Client: Which surface of Acinetobacter CRISPR-associated protein Cas2 does this 94-residue minibinder cover?

The target is: MAIYLISYDLHKRRDYPTIQNGIIALGAYTKPLESVWLVESDLAVFAVRDHLRKFVDNDDSFFVIKVDAKNWGSFNIPQSSVNWK

The starting binder is: SKKERRRKRLLRKNIRILKRLLKAVKKSKFLSKKSKKAVISRTKRMIKQHKRWIKEGLPALTPEAMFHYLSAGLSPADKALLKRKFEKAVKAVN

This is the structural model for those sequences.
């Protein structure tokens, strides 16, 4: 299992529920900020990218990076926002 | 509320689909050992997540999103086999 940070820029249709459904299908997740998702997945990073590609339009953009869940800091984030779902 | 009842109904429906899929995958003689291991693990985790989401007030996944994740990285042949099993499970619950 690896943990990924995911962020996206949706344009014309801006179908946020669709991309969000794609993200939460990957595994346990948390959304510490409005624009930041962390998700646990058994998929490699390029497989995560290929999976998410199905949930966006051609003019949309997204970014996926493997992150270290043990080495991060935060300020003023409610505990409920960092609880894994 | 009407929205809350629908949300829970969809989550419970998804759990039934996933439980039927899990049984079918475990019994399959045609899926590769690697594909069976991955799909069984993913399906069990997804069932656990849906049970938690009923309590947490979170939305249900669409069947499309579930299938795309469950089948990720499988060979085209194993994806096709899994798709048929998944569609059968969806029909059985409808």
């Amino acid at each position: 299992m690896a943990i990924y940070l995911i962020s996206y820029d949706l344009h014309k249709r801006r179908d946020y529920p669709t991309i969000q459904n794609g993200i939460i299908a990957l595994g346990a997740y948390t959304k510490p900020l409005e624009s930041v998702w962390l998700v646990e997945s058994d998929l490699a990073v390029f497989a995560v990218r290929d999976h998410l590609r199905k949930f966006v339009d051609n003019d949309d953009s997204f970014f996926v990076i493997k992150v270290d869940a043990k080495n991060w800091g935060s300020f003023n984030i409610p505990q409920s926002s960092v609880n894994w779902k | 509320s009407k929205k809350e009842r629908r949300r829970k109904r969809l989550l419970r429906k998804n759990i039934r689909i996933l439980k039927r899929l899990l049984k079918a995958v475990k019994k399959s003689k045609f899926l590769s050992k690697k594909s069976k291991k991955a799909v069984i693990s993913r399906t069990k985790r997804m069932i656990k997540q849906h049970k938690r989401w009923i309590k947490e007030g979170l939305p249900a996944l669409t069947p499309e999103a579930m299938f795309h994740y469950l089948s990720a990285g499988l060979s085209p042949a194993d994806k096709a086999l899994l798709k048929r099993k998944f569609e059968k499970a969806v029909k059985a619950v409808n």

Consultant: It covers a patch formed by target helix residues Asn21, Ile24, Ala25, Leu26 and Phe55, bordered by loop residues including Gly27, Tyr29, Asp42, Leu43 and Lys85. All structures and binding effects here are computed, not measured, and may be mistaken. Each design is compared with the reference, the best binder so far.

Client: Take p.Glu56Asp + p.Ala60Glu + p.Leu61Asn + p.Tyr69Phe. On the target, Glu56 grazes Lys85, Ala60's backbone hydrogen-bonds to Asn21, and Leu61 rests on Asn21, Ile24 and Ala25. Binder Tyr69 lies against target Ala25, Leu26 and Leu43 and hydrogen-bonds to Asp42.

Consultant: Predicted affinity falls sharply, and no reliable binding pose emerges. Losing leucine's nonpolar surface or tyrosine's hydroxyl could matter, but the four changes cannot be separated.

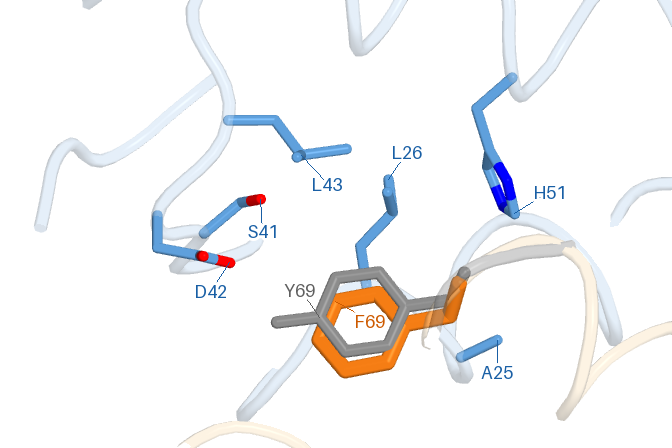
Binder p.Tyr69Phe, overlaid on the reference pose near target Asp42 and Leu43, with the old side chain gray, the new orange and target residues blue. The close-ups each come from a single predicted structure, whose polar contacts are dashed; the discussion ignores those that don't recur across predictions.

Client: What about p.Met46Trp? This methionine in the binder's second helix just brushes target Ala25.

Consultant: It brings a steep fall in predicted affinity and leaves the placement uncertain. There may be no room for tryptophan's double ring.

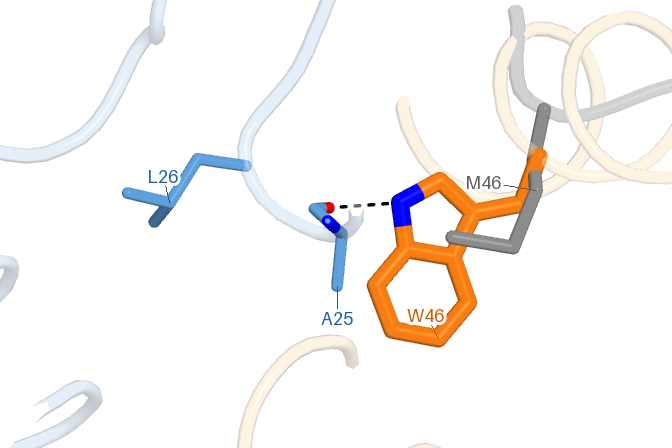
Binder p.Met46Trp beside target Ala25 and Leu26.

Client: And p.Arg42Glu + p.Glu56Leu + p.Leu58Ser + p.Ala72Lys? Binder Arg42 forms a salt bridge with target Asp42, Glu56 and Leu58 meet target Lys85, and Ala72 touches target Leu43.

Consultant: Predicted affinity falls far, with no dependable pose. The charge reversal facing target Asp42 is one suspect among four.

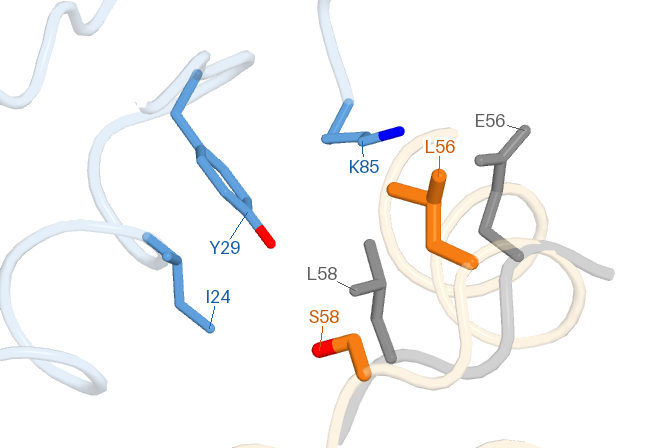
Binder p.Leu58Ser + p.Glu56Leu, overlaid near target Tyr29 and Lys85.

Client: Consider p.Arg42Ile + p.Arg52Ser + p.Ala65Lys + p.Ala72Leu. The original residues contact, respectively, target Asp42, Lys85, the Asn21 and Phe55 pair, and Leu43.

Consultant: The fall in predicted affinity is large, and the pose is unresolved. Two positive charges disappear and two small interface residues grow; either could contribute.

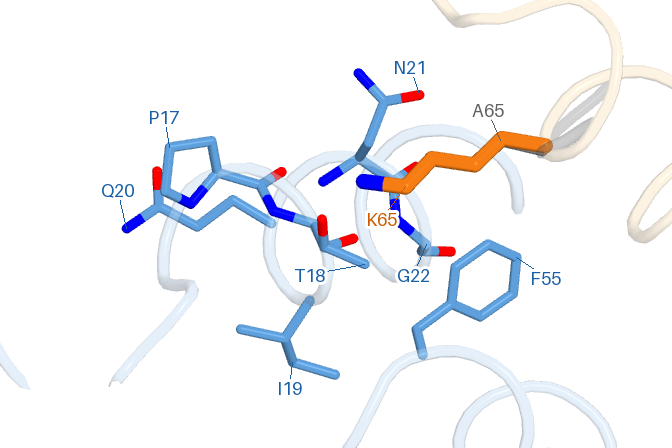
Binder p.Ala65Lys, overlaid near target Asn21 and Phe55.

Client: What does p.Arg42Glu do alone, replacing that partner of target Asp42?

Consultant: Predicted affinity falls steeply, without a credible pose. Repulsion between two acids probably replaces the salt bridge. This change could by itself account for the earlier combination containing it.

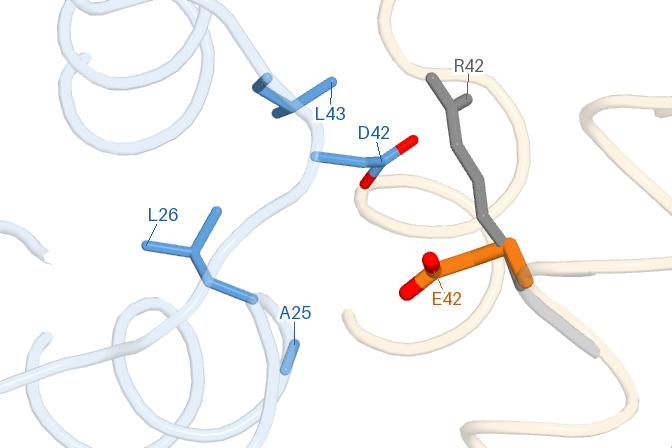
Binder p.Arg42Glu, overlaid near target Asp42 and Leu43.

Client: How about p.Trp53Tyr? The tryptophan leans on target Ile24 and Tyr29.

Consultant: Although the residue stays aromatic, predicted affinity falls sharply and the binder finds no clear position. Tyrosine's hydroxyl may sit poorly near the nonpolar target Ile24.

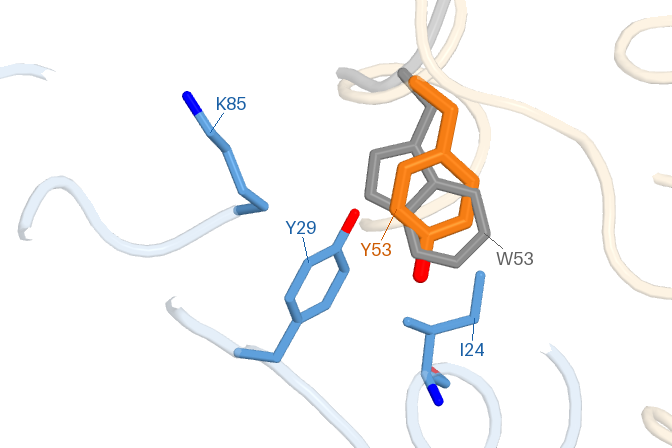
Binder p.Trp53Tyr, overlaid near target Ile24 and Tyr29.

Client: Take p.Arg42His + p.Met46Tyr + p.His68Ile + p.Ala72Leu. In order, the old residues meet target Asp42, Ala25 (lightly), Phe55 and Leu43.

Consultant: Here predicted affinity falls a long way, with no trustworthy pose. Mostly uncharged histidine is a poor substitute in a salt bridge, and the added bulk may crowd the interface, but no cause is isolated.

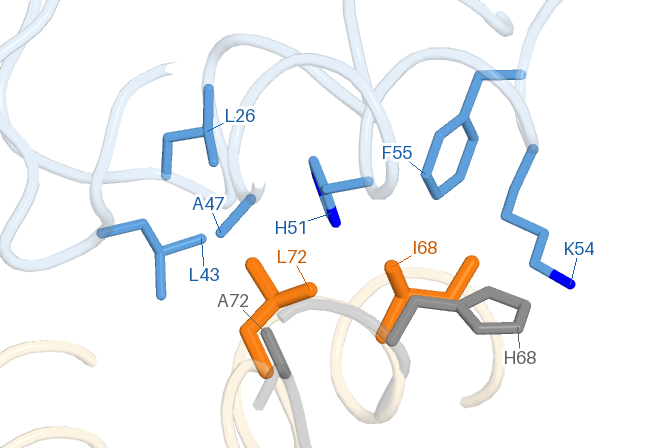
Binder p.His68Ile + p.Ala72Leu, overlaid near target Leu43 and Phe55.

Client: And p.Ala72Met, at the binder loop residue touching target Leu43?

Consultant: A large fall in predicted affinity follows, and the pose is uncertain. Space seems limited here, which also fits the combinations carrying lysine or leucine.

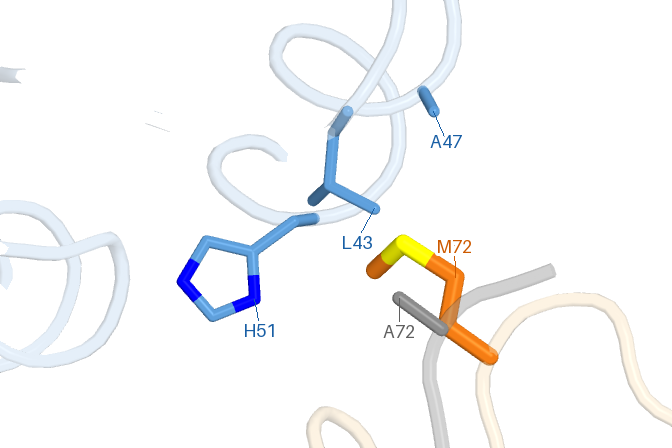
Binder p.Ala72Met near target Leu43, Ala47 and His51.

Client: What of p.Leu61Met? That loop leucine covers target Asn21, Ile24 and Ala25.

Consultant: Predicted affinity falls heavily, and no convincing pose remains. Methionine is also nonpolar, so leucine's branched shape may be what matters.

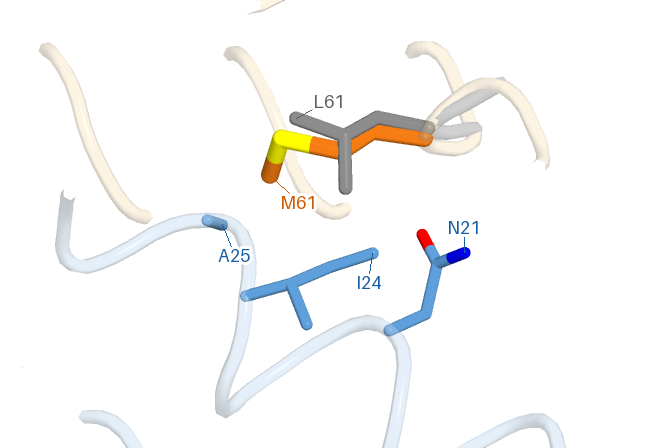
Binder p.Leu61Met, overlaid near target Asn21, Ile24 and Ala25.

Client: How about p.Leu58Gly? This loop leucine rests against target Lys85.

Consultant: Predicted affinity rises, and this design becomes the reference. Gly58 only skims target Tyr29, but neighboring binder Pro59 now settles on target Ile24. Glycine's backbone freedom may let the loop fit better.

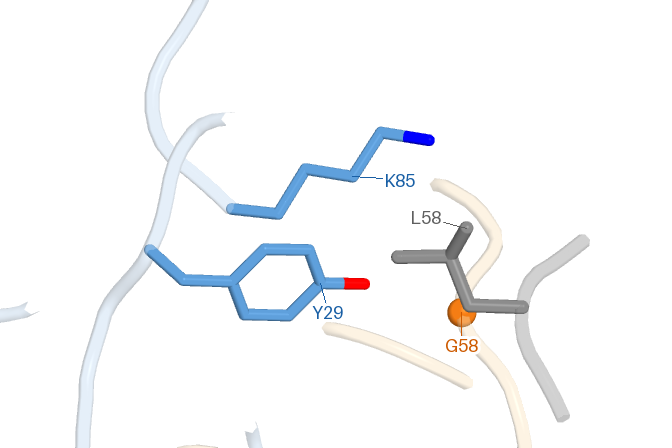
Binder p.Leu58Gly near target Tyr29 and Lys85.

Client: On that reference, what does p.Gln49Ile do? The glutamine touches target Gly27 and hydrogen-bonds to its backbone.

Consultant: Predicted affinity falls sharply. Isoleucine still touches target Gly27, but its side chain cannot hydrogen-bond. That loss probably outweighs a new bond from binder Arg45 to the backbone of target Leu26.

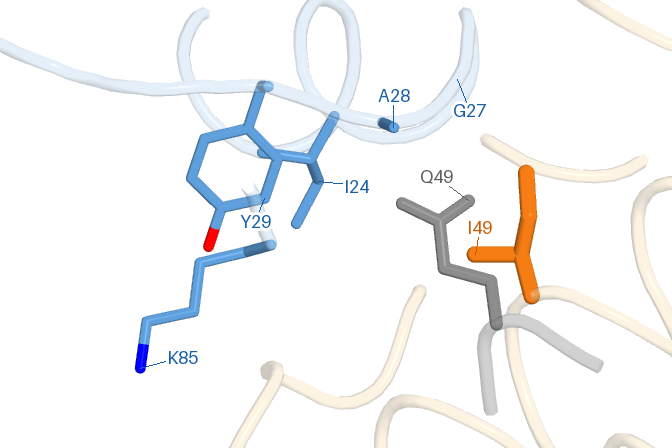
Binder p.Gln49Ile near target Ile24 and Gly27.

Client: Consider p.Arg42Pro + p.Arg45Glu + p.Gln49Phe + p.Ala65Lys. Both arginines pair with target Asp42, and Arg45 also touches target Met1. Gln49 bonds to target Gly27, while Ala65 meets target Asn21 and Phe55.

Consultant: The result is a steep fall in predicted affinity, with no settled pose. Neither salt bridge can survive and proline may disrupt the second helix, though individual effects are unknown.

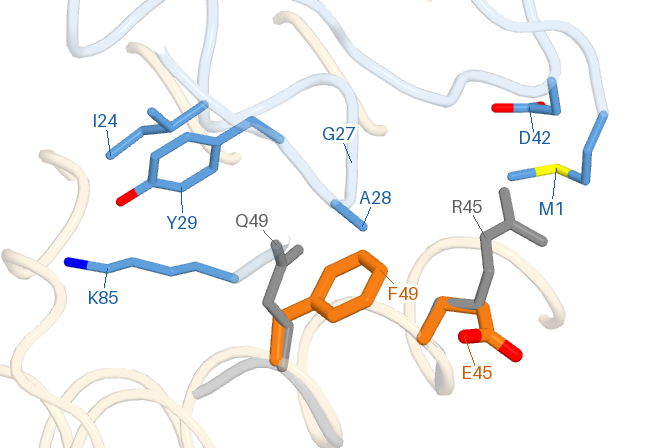
Binder p.Gln49Phe + p.Arg45Glu, overlaid near target Gly27 and Asp42.

Client: And p.Ala65Val? This third-helix alanine sits against target Asn21 and Phe55.

Consultant: Predicted affinity falls greatly. Valine keeps both contacts, but binder Ala60 and Thr62 lose their backbone hydrogen bonds to target Asn21, and binder Gln49 stops packing against target Gly27. The extra bulk seems to wedge the surfaces apart.

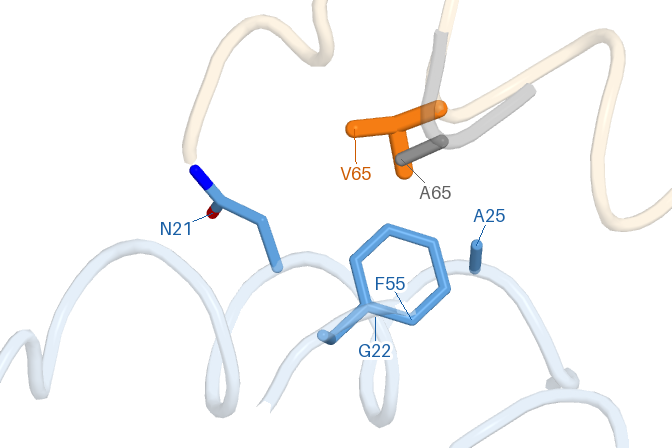
Binder p.Ala65Val near target Asn21 and Phe55.

Client: What about p.Tyr69Arg? The tyrosine spans target Ala25, Leu26 and Leu43 and hydrogen-bonds to Asp42.

Consultant: Predicted affinity falls far, leaving no reliable pose. Arginine could in principle pair with target Asp42, but probably cannot replace a ring on this nonpolar patch.

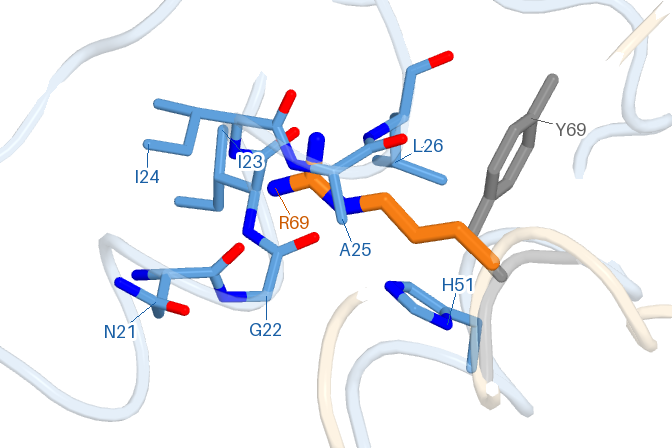
Binder p.Tyr69Arg, overlaid near target Ala25 and Leu26.

Client: And p.Gln49Arg, at the glutamine that bonds to target Gly27's backbone?

Consultant: This raises predicted affinity and is carried forward alongside Gly58. Arginine keeps the contact and bond with target Gly27 and adds a hydrogen bond to target Ile24's backbone. Its reach and multiple donors plausibly suit these backbone carbonyls.

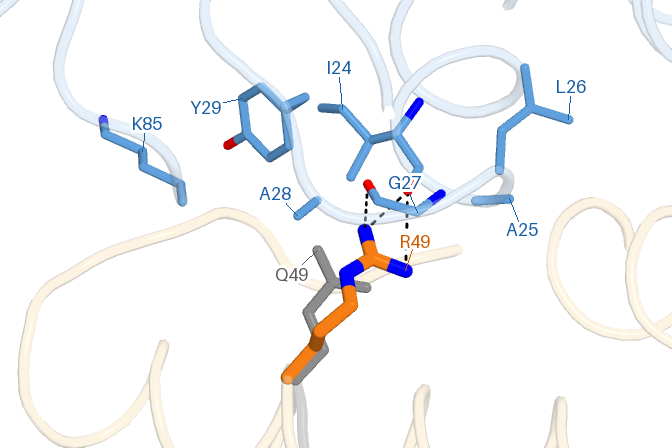
Binder p.Gln49Arg near target Ile24 and Gly27.

Client: Take p.Lys26Glu + p.Lys37Gln + p.Trp53Phe + p.Pro63Asp. Only the tryptophan has steady contacts, with target Ile24 and Tyr29.

Consultant: Predicted affinity rises, and all four enter the reference. Phe53 keeps target Ile24 but loses Tyr29, binder Arg49 now also lies against Ile24, and the other three still make no steady contact. A smaller ring without a hydroxyl may fit well, or reduced positive charge may help; no single change earns the credit.

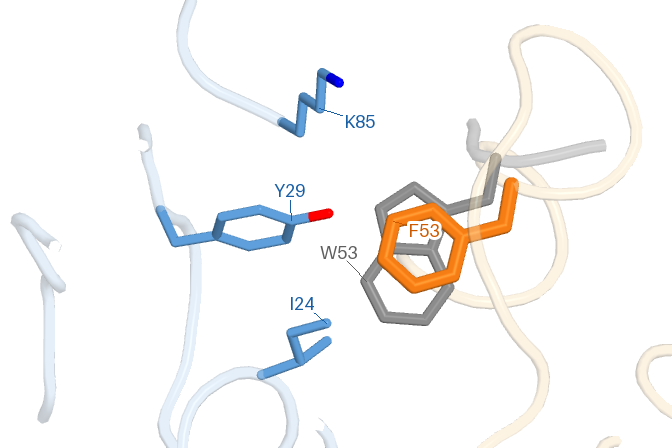
Binder p.Trp53Phe near target Ile24 and Tyr29.

Client: What does p.Phe53Leu do to that phenylalanine resting on target Ile24?

Consultant: Predicted affinity falls. Leucine still touches target Ile24, while binder Arg45 and Arg49 gain packing against target Asp42 and Ala28, respectively. The contacts do not explain the fall; perhaps a flat ring fits better.

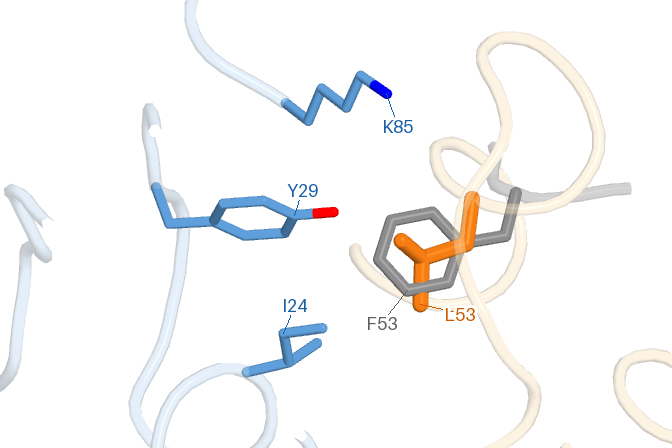
Binder p.Phe53Leu near target Ile24 and Tyr29.

Client: Which design is best overall?

Consultant: The one carrying p.Lys26Glu + p.Lys37Gln + p.Gln49Arg + p.Trp53Phe + p.Leu58Gly + p.Pro63Asp. Its predicted affinity is far above the start, and its interface is modelled with confidence.

Its sequence is: SKKERRRKRLLRKNIRILKRLLKAVEKSKFLSKKSKQAVISRTKRMIKRHKRFIKEGGPALTDEAMFHYLSAGLSPADKALLKRKFEKAVKAVN

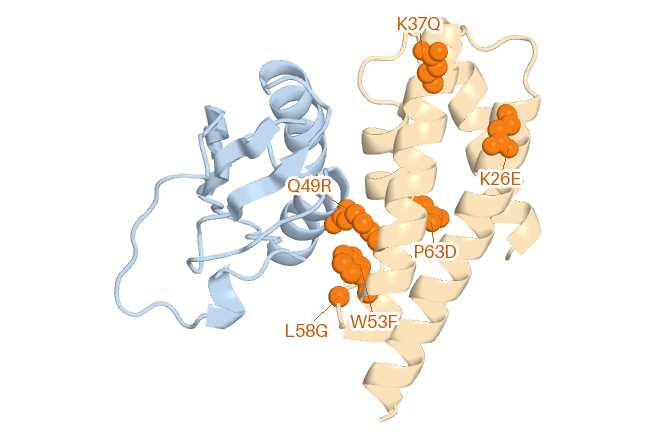
The final complex, with the target pale blue, the binder pale orange and changed side chains as orange spheres.

Client: So what does this target want from a binder?

Consultant: The predictions favor positive charge facing target Asp42, supplied by binder Arg42 and Arg45, and a long hydrogen-bond donor, Arg49, for the backbone of target Ile24 and Gly27. They favor binder Phe53, Pro59 and Leu61 around target Ile24, flexible glycine at binder position 58, and Tyr69 across target Ala25, Leu26 and Leu43. Small alanines at binder positions 65 and 72 appear to allow a close approach, with the backbone of binder Ala60 and Thr62 bonding to target Asn21.

On the binder, the predictions argue against an acid at 42, bulk at 46, 65 or 72, a nonpolar residue at 49, and arginine at 69. Even the modest substitutions of tyrosine or leucine at 53 and methionine at 61 lower predicted affinity.